# Reading an antibody interface on a DUF3846 protein

A lysine on one strand of the target, a DUF3846 domain-containing protein, meets both chains of an antibody Fv: heavy-chain carboxylates pair with its charge while the light chain hydrogen-bonds to its backbone.

Target sequence: MNDSKIKVLLVEPEKYPKEIVIDDSLEAMQEVVGGDIEEYMPYDDDVAIICNEEGKMRGLPLNRAVYVQDNDKKEMVDIICGKFFICYAPPESESFQSLPDDMMKKYKEQFKYPERFSKDVGGNIVAEPFKPKSKDYER

Starting Fv: VH: EVQLVQSGAEVKKPGSSVKVSCKASGYTFTKNVIHWVRQAPGQGLEWIGEIRTLNGNTNYNQKFKDRATLTVDKSTSTAYMELSSLRSEDTAVYYCARSELLFEIIKSFDIWGQGTLVTVSS VL: DIQMTQSPSSVSASVGDRVTITCKASQGVYKQLAWYQQKPGKSPKLLIYAANLIISGVPSRFSDSGSGTDFTLTISSLQPEDFATYFCQQIYSHPWTFGGGTKVEIK

Predicted structure:
């Protein structure tokens, strides 16, 4: 069935995340991220981040930092470059699925604000959330 | 106070070798790549090679592969470049510079040493 | 090896001028390009890498543009401390290669 569709959370640099519907096909997923896809599963939930496999190599814009909880503090473990989306990927399924409503709400809140990245005098990368204006279509 | 401090200027005869040191301070030495770049008088920049400070793995510009040796001493946070079979055209300022290995995103040379003048003359 | 061709080789300019420096790669490097400033007797200093990464201490009058093979560094209003030599560097494929440099001189 070539007309099946999935609901996913799209996350773009400098934009609020948004819910979108895409065809359940490799071609549609590649079109979203702009190239070959990479699956990344840093969370305990059965969700996958689908991003551009070559995003870092190509120098695509820094999008969002990924954090995991390490005891009492969050630790930055990666930065995703370029557009990505979040879908449902349970271990018993061979295909990506629509993000359930509770996961959609959770990750929409987690990635709510776009981030600005800077390099301080010590060479450390800092990610700071910011609120883009809704009428600023150029940035 | 992140910095790279290099050893002093050297005057060498053709056919000899030189070893330049580069001591890092103010950051975690084992999480970076140390690069070596040279600049002949009035000329541009030429990359010699790099060394990963954690495991000592190297990549060399093929132009220098037979003559350049890059090493690190993790206990002193010091990188070394040795260049053998020196010729007059090797006269240059030699720089060390670091790049980060953080998430494979940043490869630019963000901290540079002050440079070491190596003069090769008879 | 990827050849980096920088132009012009030098430019004479006055304080307040807009200065544009170009860098052309012999093959595509996507956005994997860095710009450096070097003053006489000093080591190079990183100005710009990855357009949406802010480098602490670099004035906002410095900007870049381009991807693939054609790249531009712009100084929007030249200041006295900006008279220096500028280098581009591709960081896409070994060996890491530099442009020949552009010397920005006082008129």
């Amino acid at each position: 069935m070539n007309d099946s569709k999935i609901k996913v959370l799209l996350v773009e640099p400098e934009k609020y995340p948004k819910e979108i519907v895409i065809d359940d096909s490799l071609e549609a997923m590649q079109e979203v991220v702009g190239g070959d896809i990479e699956e990344y599963m840093p969370y305990d939930d059965d969700v996958a981040i689908i991003c551009n496999e070559e995003g870092k190599m190509r120098g695509l814009p820094l999008n969002r930092a990924v954090y995991v909880q390490d005891n009492d503090k969050k630790e930055m473990v990666d930065i995703i470059c370029g557009k990505f989306f979040i879908c449902y990927a349970p271990p018993e399924s061979e295909s990506f699925q629509s993000l359930p409503d509770d996961m959609m709400k959770k990750y929409k809140e987690q990635f709510k604000y776009p981030e600005r990245f800077s390099k301080d005098v010590g060479g450390n990368i800092v990610a700071e959330p910011f609120k883009p204006k809704s009428k600023d279509y150029e940035r | 106070e992140v910095q790279l401090v290099q050893s002093g200027a050297e005057v060498k005869k053709p056919g000899s070798s030189v070893k330049v040191s580069c001591k890092a301070s103010g950051y975690t030495f084992t999480k970076n790549v140390i690069h070596w770049v040279r600049q002949a008088p009035g000329q541009g920049l030429e990359w010699i090679g790099e060394i990963r400070t954690l495991n000592g793995n190297t990549n060399y510009n093929q132009k220098f592969k037979d003559r350049a040796t890059l090493t690190v001493d993790k206990s002193t946070s010091t990188a070394y470049m040795e260049l053998s079979s020196l010729r007059s055209e090797d006269t240059a300022v030699y720089y060390c510079a670091r790049s980060e290995l953080l998430f494979e995103i940043i490869k630019s040379f963000d901290i540079w040493g002050q440079g070491t003048l190596v003069t090769v003359s008879s | 090896d990827i050849q980096m061709t920088q132009s012009p080789s030098s430019v004479s300019a006055s304080v307040g001028d807009r200065v544009t420096i170009t860098c052309k790669a012999s093959q595509g490097v996507y956005k994997q390009l860095a710009w450096y400033q070097q003053k006489p007797g000093k080591s190079p200093k990183l100005l710009i890498y990855a357009a949406n990464l802010i480098i602490s201490g670099v004035p906002s009058r410095f900007s870049d543009s381009g991807s693939g093979t054609d790249f531009t560094l712009t100084i929007s209003s030249l200041q006295p401390e900006d008279f220096a030599t500028y280098f581009c560097q591709q960081i896409y494929s070994h060996p890491w290669t530099f442009g020949g440099g552009t010397k920005v001189e006082i008129k």

That lysine is Lys119. Nearby, heavy CDR-H3 lies against Met76 to Ile79, and light CDR-L1 follows Lys56 to Gly59. Binder residues are always marked heavy or light, and unmarked residues are the target's. Numbering is sequential along each chain.

The structures here are computed, and every change in binding is a prediction rather than a measurement. Each step is compared with the baseline, the best design so far.

## The base of CDR-H3 and the target helix

Q: What does heavy R98Y do?

A: Predicted binding is about level, so the baseline stays. Heavy Arg98, at the base of CDR-H3, hydrogen-bonds to the Gly122 backbone, and tyrosine does the same.

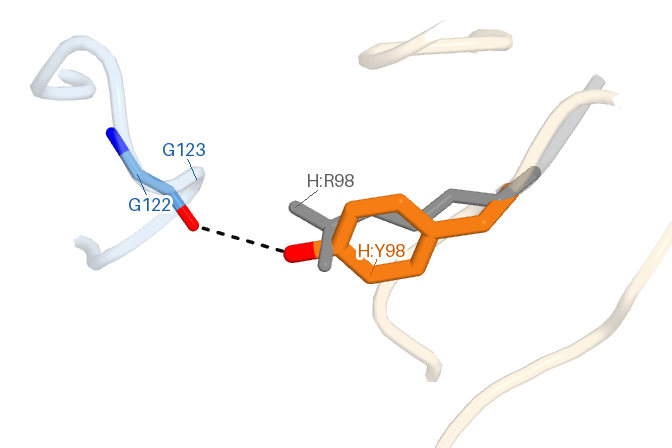
Heavy R98Y near Gly122 and Gly123, with the old side chain gray, the new one orange and target residues blue. Each close-up shows one of several predicted models, with close polar atoms joined by dashes; some don't hold up in repeat predictions, and the text doesn't count them.

Q: How does light Y30R fare in CDR-L1?

A: It is a far poorer predicted binder. Light Tyr30 rests against Met57 and Arg58 of the target helix, whereas the variant cannot be placed reliably. Trading an aromatic ring for a positive charge beside Arg58 is a plausible cause.

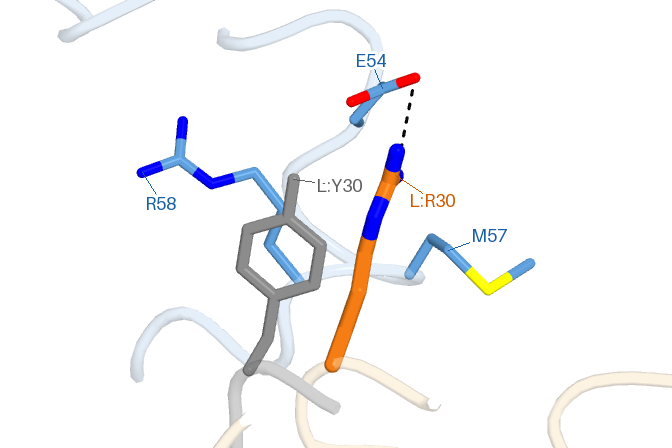
Light Y30R near Glu54, Met57 and Arg58.

Q: What if heavy R98G removes that position's side chain?

A: The modelled interaction is about as strong, and the baseline stands. Glycine gives up the bond to Gly122, which suggests that this bond contributes little.

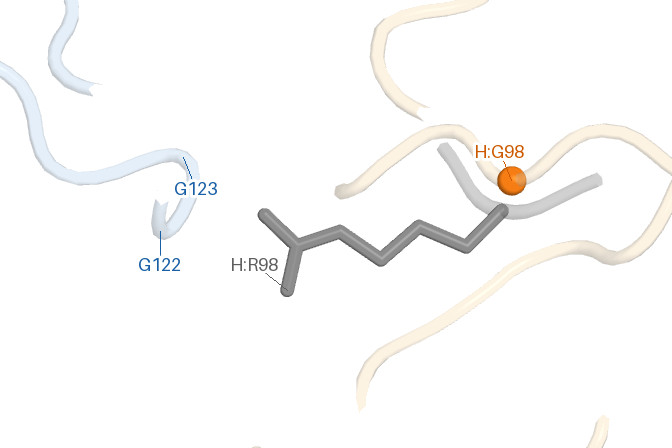
Heavy R98G near Gly122 and Gly123.

## CDR-L2 and its neighbours

Q: What follows from heavy I106A with light L53I?

A: A predicted loss. In CDR-H3, heavy Ile106 lies against Ile125, but alanine only grazes Lys119. In CDR-L2, light Ile53 keeps leucine's contacts with Leu62 and Ser118 but misses Phe117. Either reduction in hydrophobic packing could be responsible.

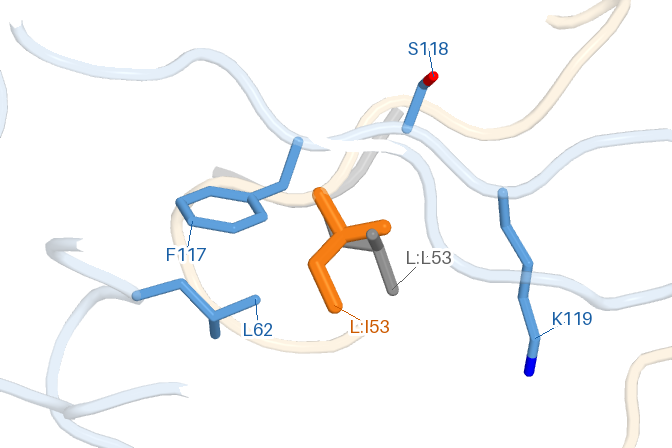
Light L53I among Leu62, Phe117, Ser118 and Lys119.

Q: And light N52T with light I55F?

A: The pair scores far below the baseline. Light Asn52 touches Pro61 and Leu62, bonding to the latter's backbone, while light Ile55 leans on Lys119. The variant has no dependable bound model, so contacts cannot tell us which substitution matters.

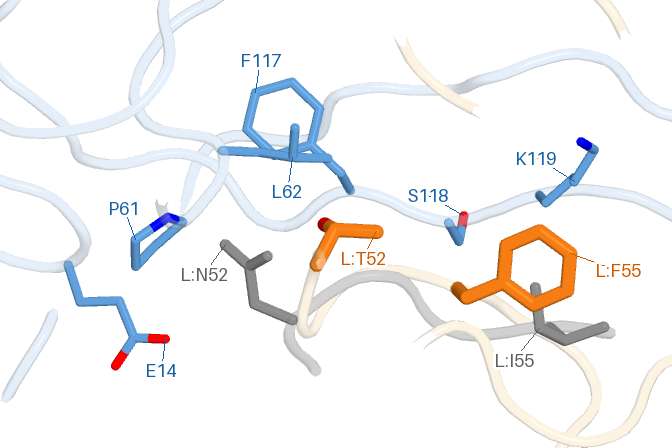
Light N52T and I55F laid onto the earlier design's pose, near Pro61, Leu62 and Lys119.

Q: What happens with light A51Y?

A: This is a predicted gain, and it becomes the baseline. Light Ala51 makes no lasting contact. Tyrosine fits against Lys56, Gly59, Leu62 and Cys81 and hydrogen-bonds to the Lys56 backbone, while its own backbone bonds to those of Gly59 and Leu62. Light Asn52 lets go of Leu62, and heavy Arg98 comes near the like charge of Lys119, but filling unused space apparently outweighs these costs.

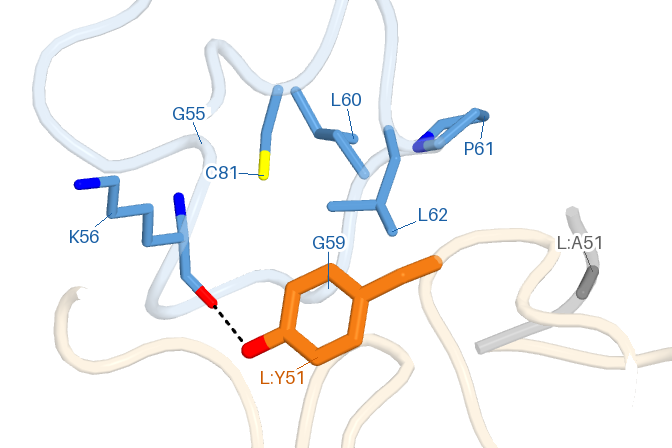
Light A51Y near Lys56, Gly59, Leu62 and Cys81, with the old binder laid onto the new pose.

Q: Where does light I55Q with light Y92M land?

A: It is expected to be a much weaker binder. Polar glutamine drops the contact of light Ile55 with Lys119, while light Met92 in CDR-L3 still meets Met57, as tyrosine does. Heavy Asp110 also loses its packing against Lys119, and light Tyr51 its backbone bonds to Gly59 and Leu62. Neither substitution can be blamed alone.

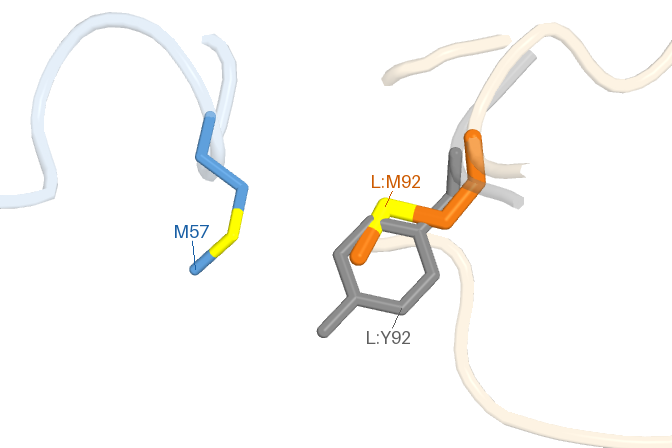
Light Y92M beside Met57.

Q: What does heavy L102E do in CDR-H3?

A: The modelled interaction gets weaker. Heavy Leu102 touches Ile125, and glutamate finds no stable partner. Light Asn52 regains Leu62, but light Tyr51 loses its Lys56 packing and its backbone bonds to Gly59 and Leu62. The cost may therefore be partly local and partly a wider shift.

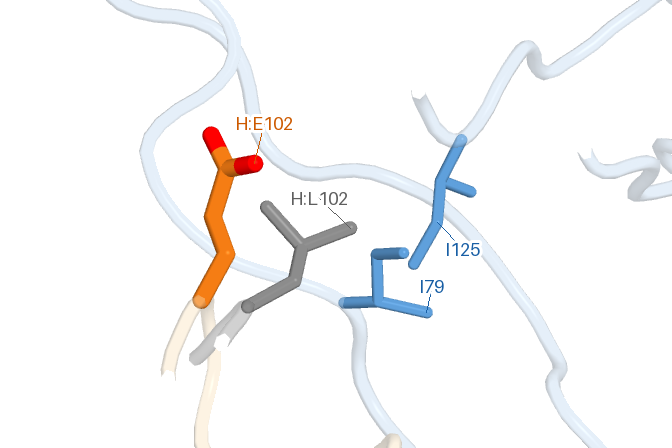
Heavy L102E near Ile79 and Ile125.

Q: How about light N52Y?

A: The predicted loss is large. Light Asn52 sits against Pro61, and with tyrosine no trustworthy bound arrangement emerges. There may be too little room for another ring beside light Tyr51.

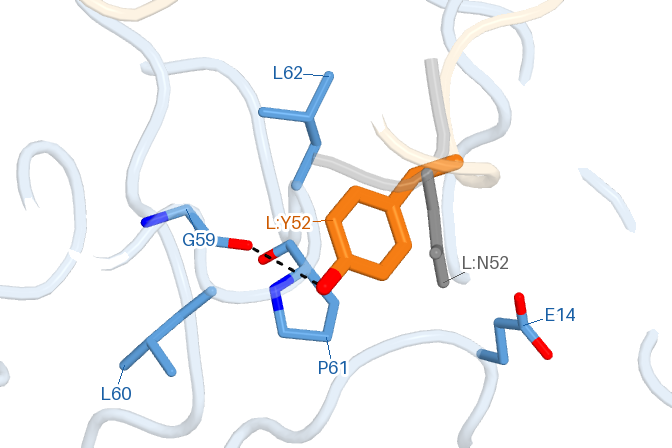
Light N52Y near Glu14, Leu60, Pro61 and Leu62.

## Along CDR-H3

Q: What comes of heavy R98Y together with heavy F103W?

A: The result is a poorer predicted binder. Tryptophan covers Met76 to Ile79 as heavy Phe103 does, but exchanges a backbone hydrogen bond to Lys56 for a bond to the Val77 backbone. Heavy Tyr98 lacks arginine's bond, here to Gly123. Heavy Ser108 gains a bond to Lys119, while heavy Glu100 loses its salt bridge there and heavy Val2 leaves Gly122. Heavy R98Y alone is neutral, which casts suspicion on tryptophan, though that comparison uses an earlier baseline.

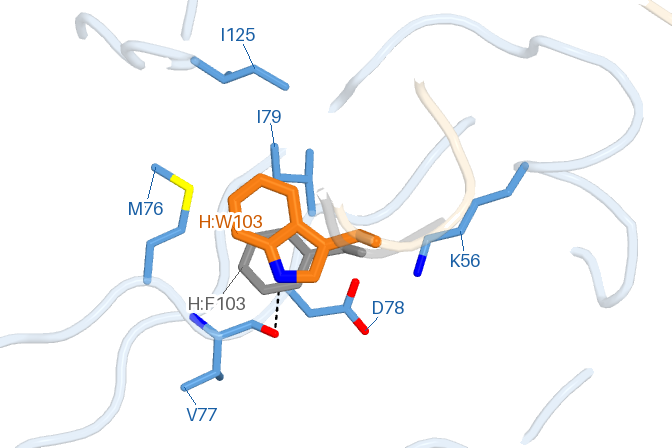
Heavy F103W near Lys56 and Met76 to Ile79.

Q: What is the effect of heavy D110Q?

A: It scores below the baseline. Heavy Asp110 forms a salt bridge with Lys119, and glutamine keeps the packing without the charge. New hydrogen bonds, from glutamine to the Asp120 backbone and from heavy Ser108 to Lys119, seem not to replace the ion pair.

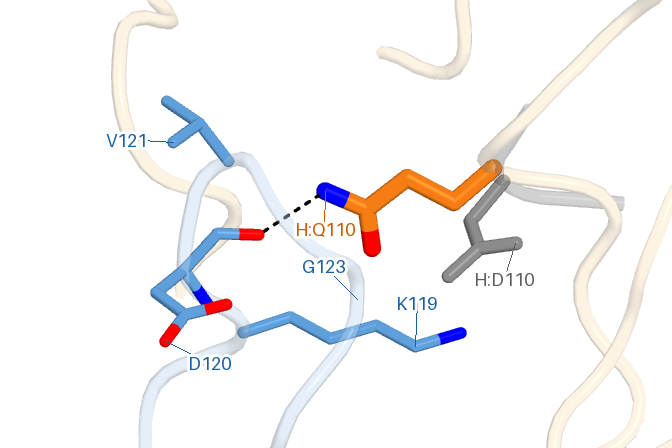
Heavy D110Q near Lys119 and Asp120.

Q: How do heavy I105F and light K31F fare together?

A: They make a better predicted binder, and both enter the baseline. Heavy Phe105 keeps Lys56 and Leu62 and reaches Cys81 in place of Ile79. Light Phe31 keeps lysine's backbone bond to Arg58 and contact with Gly59, and adds Leu60. Heavy Phe103 gives up its Lys56 bond and Val77 contact. Fuller packing or removal of a positive charge near Arg58 could help, but the credit cannot be divided.

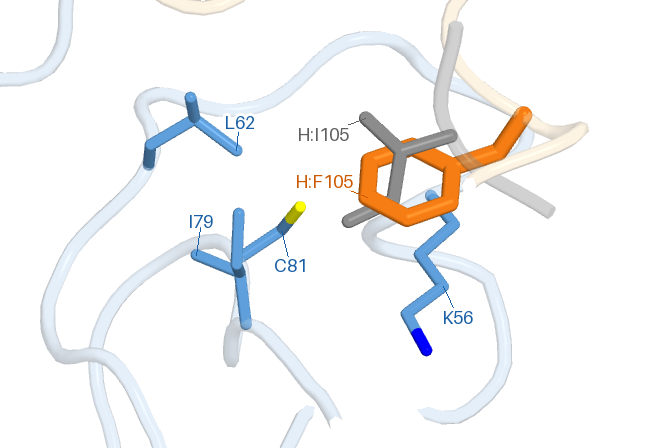
Heavy I105F among Lys56, Leu62, Ile79 and Cys81.

Q: What about heavy I106D with light Y51V?

A: Predicted binding weakens. Heavy Asp106 trades packing against Ile125 for a salt bridge with Lys119. Light Val51 touches only Pro61, abandoning tyrosine's whole network, and light Tyr30 slips off Met57. The new ion pair, and contacts recovered by heavy Phe103 and heavy Phe105, apparently fail to compensate.

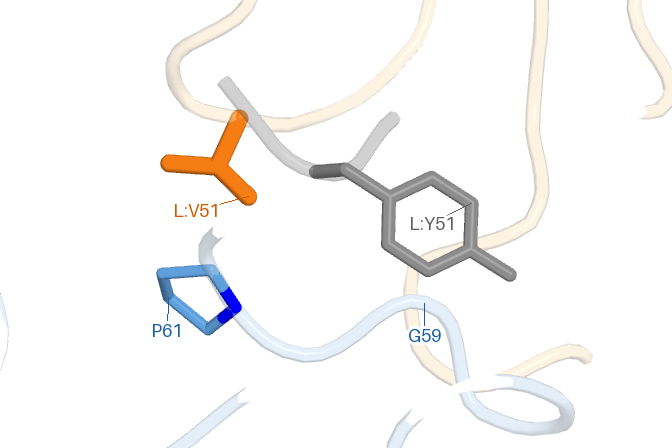
Light Y51V near Gly59 and Pro61, with the old binder laid onto the new pose.

Q: What do heavy S108V and heavy D110K bring?

A: A large predicted loss. Heavy Ser108 only brushes Lys119, whereas heavy Asp110 pairs with its charge. The variant's placement is uncertain, so repulsion between lysines is a likely explanation only, and valine may contribute.

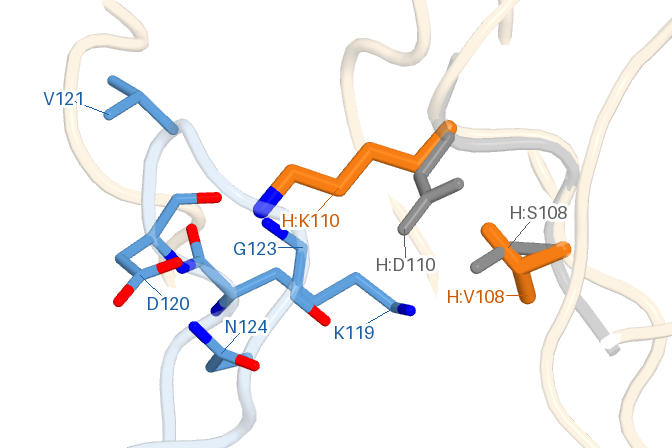
Heavy S108V and D110K laid onto the earlier design's pose, near Lys119 and Asp120.

## Light-chain backbone contacts

Q: What happens when heavy L102E accompanies light F31S?

A: The modelled interaction gets stronger, and both are carried forward. Light Ser31 loses Leu60 but retains Gly59 and the backbone bond to Arg58. In this baseline heavy Leu102 has no persistent contact, and glutamate just skims Met76, so there may be less to lose than when heavy L102E comes alone. Light Tyr51 loses its Gly59 bond, and light Ile54 its Arg116 contact. These contacts do not explain the gain.

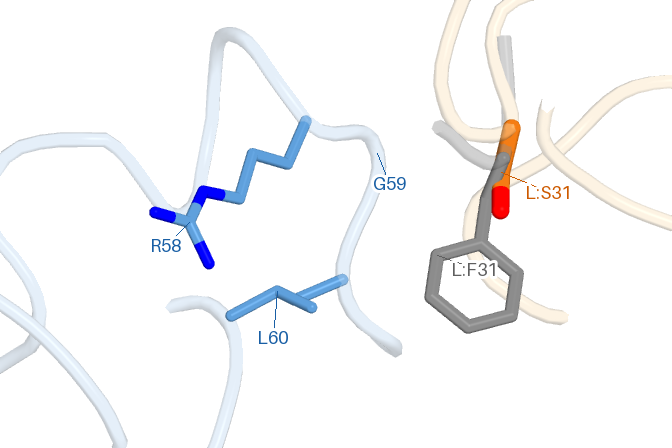
Light F31S beside Arg58, Gly59 and Leu60.

Q: What does light S56G do in CDR-L2?

A: It is expected to be a weaker binder. Light Ser56 bonds backbone to backbone with Lys119 and touches Asp120. Glycine holds neither, and light Ile54 also loses its Lys119 bond, although heavy Ser108 gains one. Glycine's flexibility probably loosens this stretch of backbone.

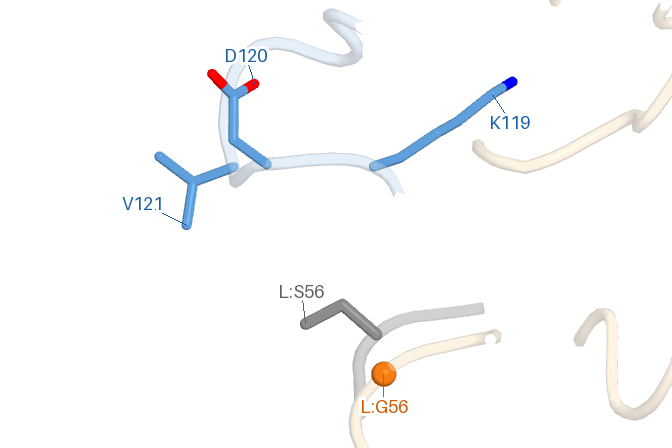
Light S56G near Lys119, Asp120 and Val121.

## The whole interface

The best design carries heavy L102E and I105F with light K31S and A51Y, and it is a far better predicted binder than the start.

Final Fv: VH: EVQLVQSGAEVKKPGSSVKVSCKASGYTFTKNVIHWVRQAPGQGLEWIGEIRTLNGNTNYNQKFKDRATLTVDKSTSTAYMELSSLRSEDTAVYYCARSELEFEFIKSFDIWGQGTLVTVSS VL: DIQMTQSPSSVSASVGDRVTITCKASQGVYSQLAWYQQKPGKSPKLLIYAYNLIISGVPSRFSDSGSGTDFTLTISSLQPEDFATYFCQQIYSHPWTFGGGTKVEIK

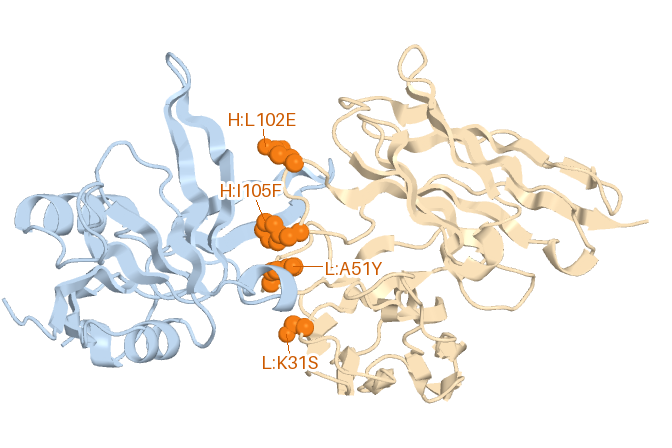
The final complex, with the target pale blue, the binder pale orange and side chains that differ from the start as orange spheres.

Around Lys119, the predictions favor a carboxylate at heavy 110 and a CDR-L2 backbone that pairs with the target strand through light Ile54 and light Ser56. Hydrophobic heavy Ile106, light Leu53 and light Ile55 look worth keeping, though each is changed only alongside another substitution.

Around the helix, Leu62 and Cys81, they favor aromatic rings, most clearly light Tyr51 and light Tyr30. Paired steps also support heavy Phe105 and light Tyr92 there, and heavy Phe103 against Met76, Asp78 and Ile79.

Heavy 98 tolerates very different side chains, light 31 keeps its backbone bond with each residue tried, and glutamate at heavy 102 depends on its context. The predictions argue against neutralizing or reversing the charge at heavy 110, and against arginine at light 30, a bulky ring at light 52 or glycine at light 56.